User: The target is a host attachment protein from an Atribacteria bacterium, possibly just one domain of it.

Target sequence: MEKLFGLWVDHEKAIIVSLIDGSHKVTNVESDIEGRFRLKGGSRSNTPWGIQSATSESKRDFRYIKHLNIYFQHIIDLLKDAKQIYIFGPGEAKFELKKKIEKNNILLDKISDIETTDKLTEPQIVAKVKKYFEEE

Starting minibinder: SEERRRAVRLLEEIKRLKERAVEVVKRDPEEAKRLLDEIERVAEGLDEGTMVQIEVAAQKAKRVINAGDYDKAVRAAERGVRRAERYMAQ

This is the structural model for those sequences.
Amino acid sequence: MEKLFGLWVDHEKAIIVSLIDGSHKVTNVESDIEGRFRLKGGSRSNTPWGIQSATSESKRDFRYIKHLNIYFQHIIDLLKDAKQIYIFGPGEAKFELKKKIEKNNILLDKISDIETTDKLTEPQIVAKVKKYFEEE
Amino acid sequence: SEERRRAVRLLEEIKRLKERAVEVVKRDPEEAKRLLDEIERVAEGLDEGTMVQIEVAAQKAKRVINAGDYDKAVRAAERGVRRAERYMAQ
């Protein structure tokens, strides 16, 4: 019943590997953030109404944060039976997820390690998780 | 900058504490755990990403010391410092 979880996570997706009784399962969780909240062009002009533009970006930031929290909560729901959690990935998403996990009293002490990595393929992620828990 | 110099000083203090914890862990695991607690306190002065590398490693080291696996505790502490150094250098 107790599961060992390893996951690769960034702001676009999480690849969650659960290990139980000598087998593994991979679950993918995607945020729909990348296409909805990407700001492209970098074309902010020096205009007297830059305050209006900043307000529009604040509303997008609220929606971005709300979608990010839904994404992280989905990941946390999949981790509910965890005995140990090994988190890795690029950038800041893993630290943001760690903070949200730590607000969950059931999962608070289950994070056994956190590691910065580059983008990995799914087979590499599975292998990394298996190796990590073999060495525990 | 003053902020970067402070961060470098804090990481060097953490490394000294880690070396001392590694040296004593087999003969005095309670002292090693006290040194790991001090490492976590010093790490609070670092940026969040760097601090988290230290915090998670120190907490793991304390758990495995309680289980009597001192070699794993040393590896966890050394890995945490290396990861923190890499993160801070980015």

How does this design sit on the target?

Advisor: The prediction cannot place it with confidence, so it has no contacts to rely on. All structures and effects here come from a structure prediction model, and real binding may differ.

User: The first step is R to F at position 63, in the binder's third helix. What happens?

Advisor: It is predicted to be harmful. An aromatic ring replaces a positive charge, but neither version has a dependable placement, so contacts cannot say why.

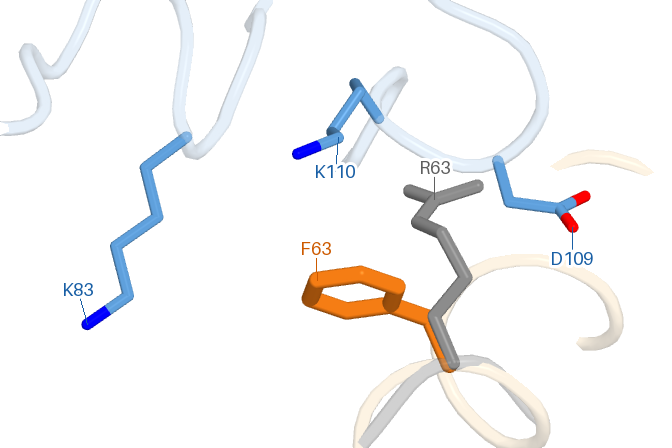
R to F at position 63 near target K83, D109 and K110, with the old binder overlaid on the new pose, the old side chain gray, the new one orange and target residues blue. Each close-up shows one of several predicted models, with close polar atoms joined by dashes; some don't hold up in repeat predictions, and the text doesn't count them.

User: What about R to A at position 63?

Advisor: This underperforms the starting design in silico. The side chain shrinks to a methyl group, and the pose remains uncertain.

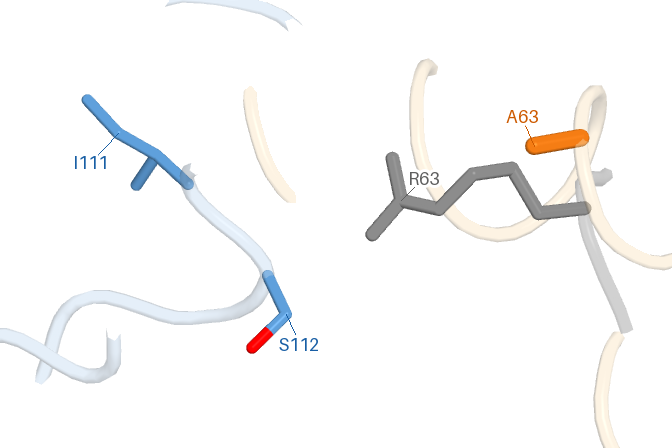
R to A at position 63, with target I111 and S112.

User: And K to P at position 60, in the same helix?

Advisor: Predicted affinity is lower. There is no trustworthy interface to inspect, though proline lacks a backbone NH and may disrupt the helix.

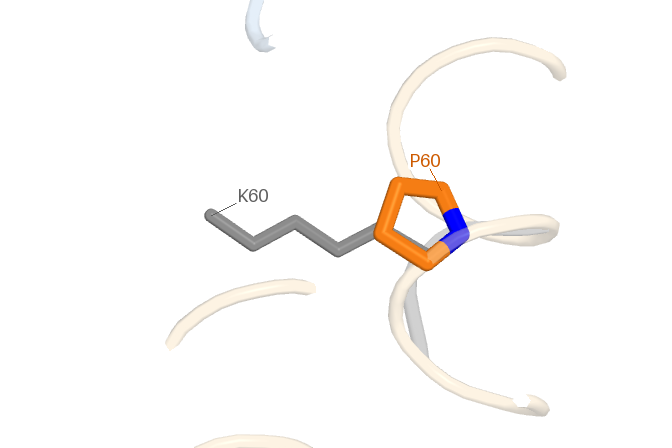
K to P at position 60, with the old binder overlaid on the new pose.

User: How does E to D at position 48, also in that helix, fare?

Advisor: It is computed to be unfavorable. The charge stays on a shorter side chain, and with the pose unresolved, the cause is unclear.

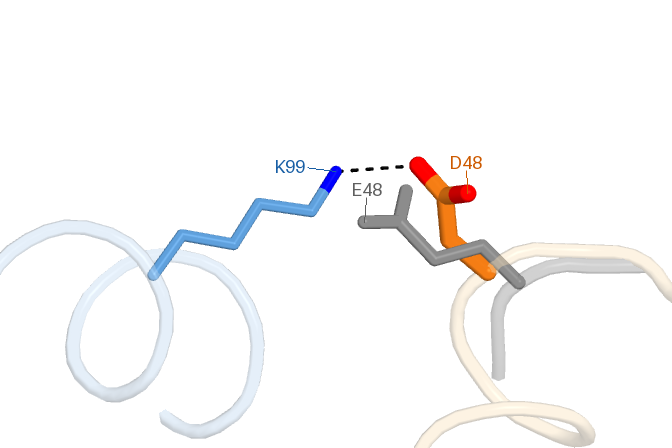
E to D at position 48, with target K99.

User: In the fourth helix, what does R to A at position 79 do?

Advisor: Predicted affinity falls. A long, charged side chain goes, but neither design docks convincingly enough to identify a lost contact.

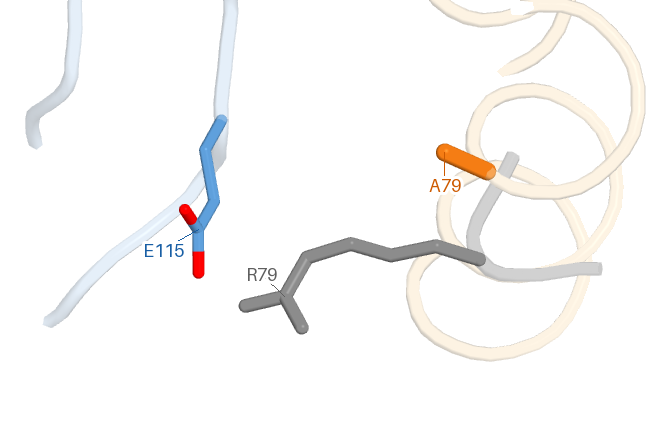
R to A at position 79, with target E115.

User: And K to R at position 72, in that helix too?

Advisor: The mutation is predicted to be harmless, with no real gain. The charge is preserved, the placement stays doubtful, and the starting sequence remains the working design.

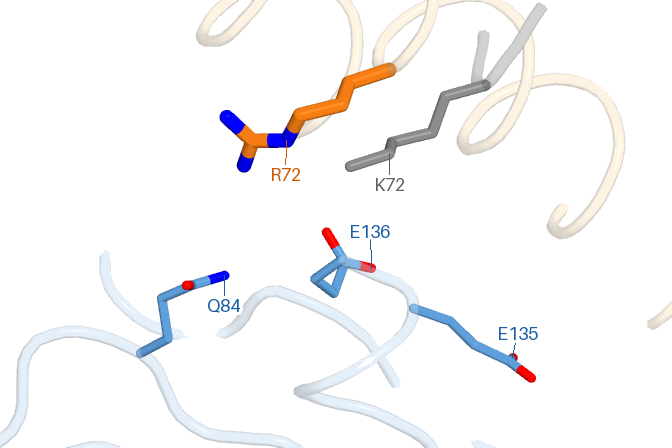
K to R at position 72, with target Q84, E135 and E136.

User: What about R to Y at position 63?

Advisor: Tyrosine underperforms in silico. Its hydroxyl offers hydrogen bonding that phenylalanine lacks, yet no reliable pose emerges to explain the result.

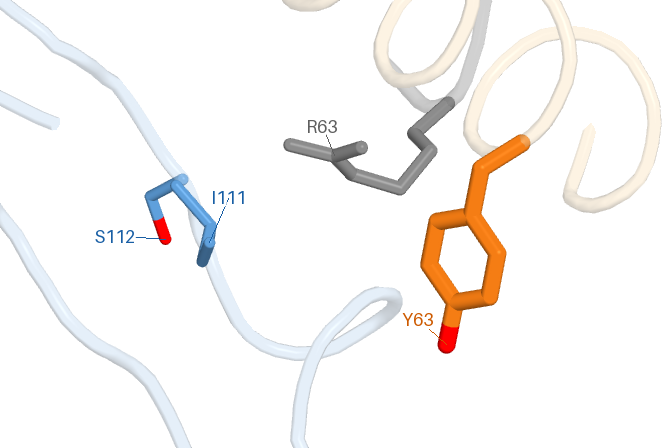
R to Y at position 63, with target I111 and S112.

User: What comes of A to L at position 77, in the fourth helix?

Advisor: Predicted affinity is much higher, and this becomes the working design. The binder now takes a defined pose, although its L77 makes no consistent contact with the target. The effect is probably indirect: the larger hydrophobic side chain may fill space between the binder's helices and steady its binding face.

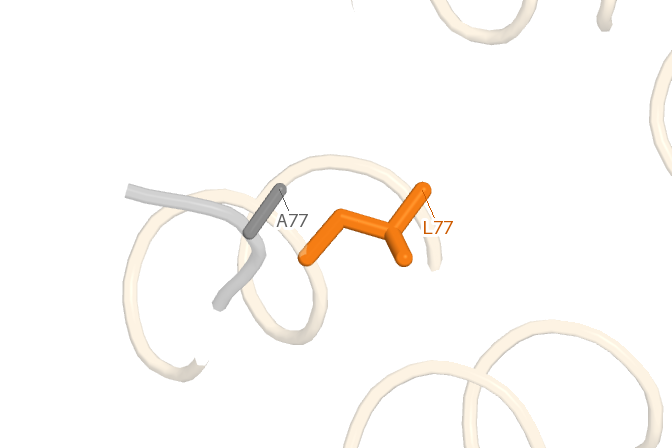
A to L at position 77, with no target residue close enough to show.

User: On that background, how does R to K at position 63 do?

Advisor: It is computed to be unfavorable. The binder's R63 rests against target D109 and hydrogen bonds to the backbone of target D109 and I111. Lysine only grazes D109, and binder K60 also loses its hydrogen bond to target S112. Charge alone seems insufficient here, and arginine's reach and branched hydrogen-bonding tip probably matter. Phenylalanine, alanine and tyrosine lack that tip too, though their poses are uncertain.

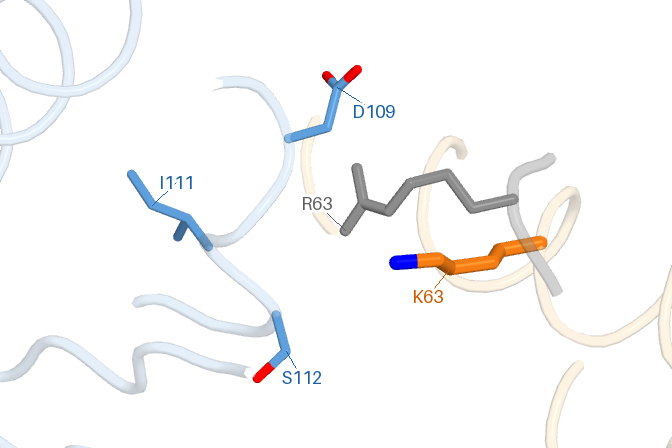
R to K at position 63, with target D109, I111 and S112.

User: And K to H at position 60?

Advisor: This is predicted to be very helpful, and it joins L77 in the working design. The binder's K60 lies against target S112, hydrogen bonds to S112 and Y132, and forms a salt bridge with E136. Histidine still lies against S112, but its polar contacts reduce to a hydrogen bond with E136.

Meanwhile, binder Q53 gains packing against target I114, and binder V56 against target I111 and S112. The compact ring may let the helix settle closer, which could outweigh the lost polar contacts.

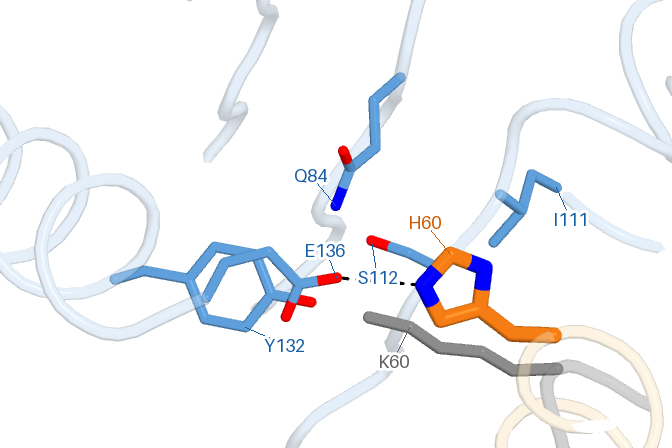
K to H at position 60, with target Q84, I111, S112, Y132 and E136.

User: What does A to K at position 7, in the first helix, do?

Advisor: Predicted affinity is about the same, so A7 stays. Neither side chain makes lasting contact with the target.

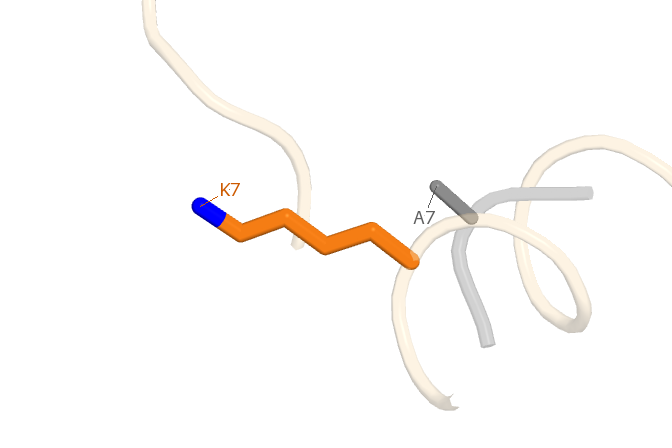
A to K at position 7, with no target residue nearby.

User: And A to V at position 76, in the fourth helix?

Advisor: That is predicted to be harmful. Neither residue engages the target steadily, but other contacts shift. Binder K72 gains a salt bridge with target E136, while binder V56 leaves target S112 and binder R86 loses its salt bridge with target E115. Valine branches close to the backbone and suits helices less well than alanine, so it may disturb the binder's own packing.

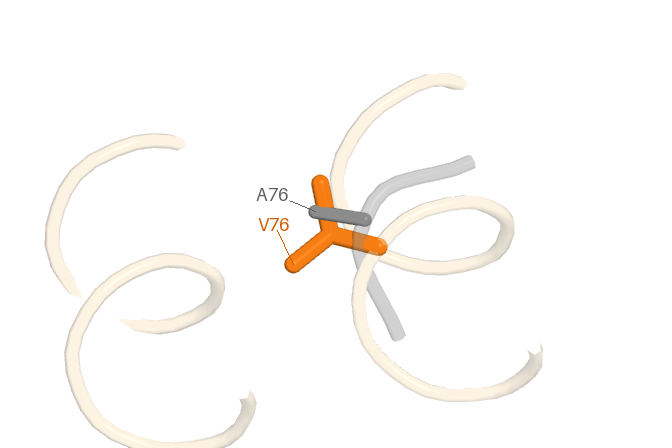
A to V at position 76, with no target residue in range.

User: How about E to W at position 55, in the third helix?

Advisor: It underperforms the working design in silico. The binder's E55 forms a salt bridge with target K98, while sitting near the like-charged target E102. Tryptophan removes both the attraction and the possible repulsion, and finds no stable contact of its own. Binder V52 also loses its packing against target I114. The acid therefore seems worth keeping despite its negative neighbor.

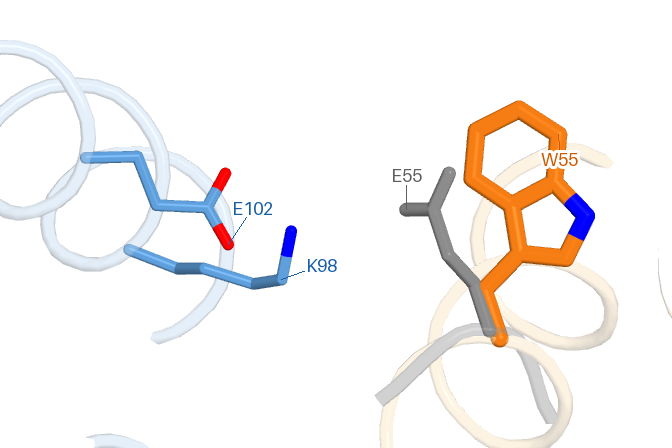
E to W at position 55, with target K98 and E102.

User: What does K to R at position 72 do on this working design?

Advisor: It is computed to be neutral and is not carried forward. Both side chains lie against target E136, and arginine adds a salt bridge to it. However, binder R86 loses its salt bridge with target E115, and binder Y87 comes away from target F95. The gain and losses may cancel.

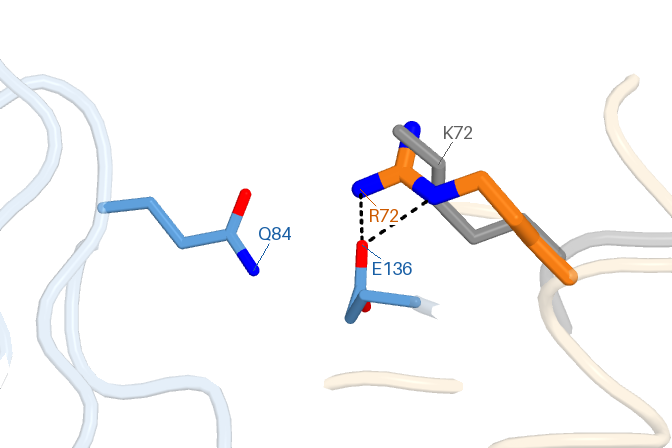
K to R at position 72, with target Q84 and E136.

User: And R to Q at position 83, in the fourth helix?

Advisor: This outperforms the working design in silico and is kept. The binder's R83 forms salt bridges with D113 and E115 on a target strand, and packs against E115. Glutamine keeps that packing and hydrogen bonds to E115 instead. Binder H60 also loses its hydrogen bond to target E136.

These contacts do not readily explain the gain. One possibility is that a neutral side chain eases the crowding of positive charge beside binder R79 and R86.

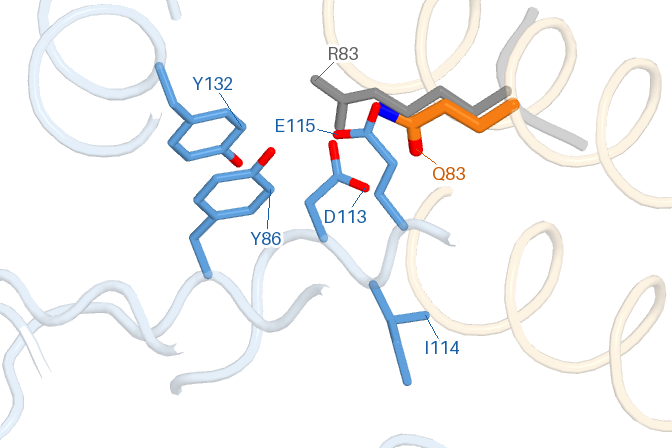
R to Q at position 83, with target Y86, D113, I114, E115 and Y132.

User: With Q83 in place, what does A to V at position 76 do?

Advisor: Predicted affinity is much lower. The position still has no steady hold on the target. Binder R79 gains a salt bridge with target E115, but binder Q83 loses its hydrogen bond to that residue, and binder R75 loses its bond to the backbone of target E136. As before, valine may be nudging the fourth helix out of place.

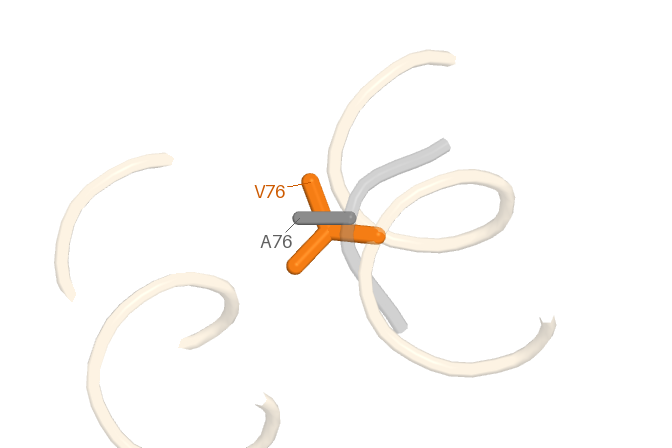
A to V at position 76, with no target residue close by.

User: And A to K at position 7 on this background?

Advisor: It is predicted to be harmless but no improvement, so it is left out. The position stays clear of the target. Binder R75 gains a hydrogen bond to the backbone of target E135, without apparent benefit.

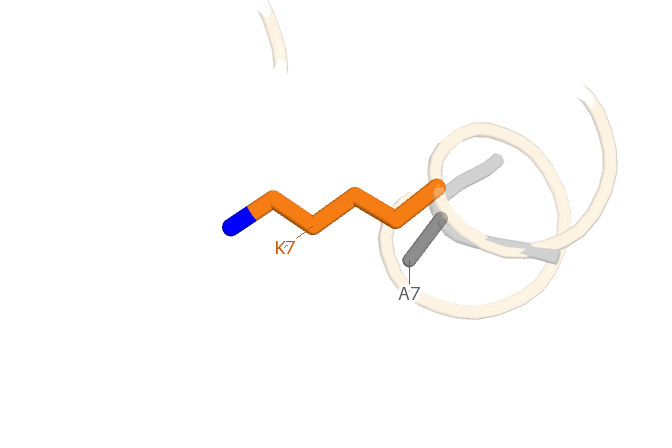
A to K at position 7, with no target residue near enough to show.

User: Which design is best overall?

Advisor: The one combining A to L at position 77, K to H at position 60 and R to Q at position 83. It far outperforms the start in silico, and its interface is predicted with confidence.

Final sequence: SEERRRAVRLLEEIKRLKERAVEVVKRDPEEAKRLLDEIERVAEGLDEGTMVQIEVAAQHAKRVINAGDYDKAVRALERGVRQAERYMAQ

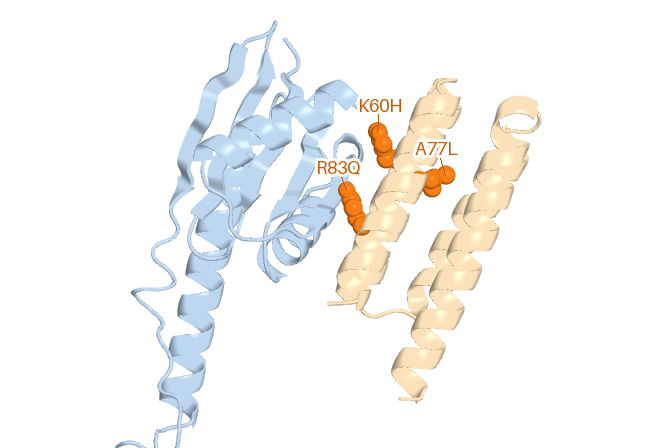
The whole final complex, with the target pale blue, the binder pale orange and the side chains that differ from the start as orange spheres.

User: So what does this target want from a binder?

Advisor: The predictions favor the binder's third and fourth helices lying along target residues I111 to T116 and the helix bearing F95 and K98. Binder V52, Q53, V56 and Y87 supply packing, chiefly around target F95 and I114, although none is mutated directly here.

Around that patch, they favor acids at binder positions 48 and 55, facing target K99 and K98, a compact histidine at 60 against target S112, and arginine at 63 to reach the backbone of target D109 and I111. On the fourth helix, neutral Q83 hydrogen bonds to target E115, R79 pairs with target D113, and R75 reaches the backbone of target E136.

Away from direct contact, they favor leucine at binder position 77 and alanine at 76. They argue against valine at 76, tryptophan at 55, proline at 60 and replacing R63, and against assuming that an extra salt bridge means higher predicted affinity.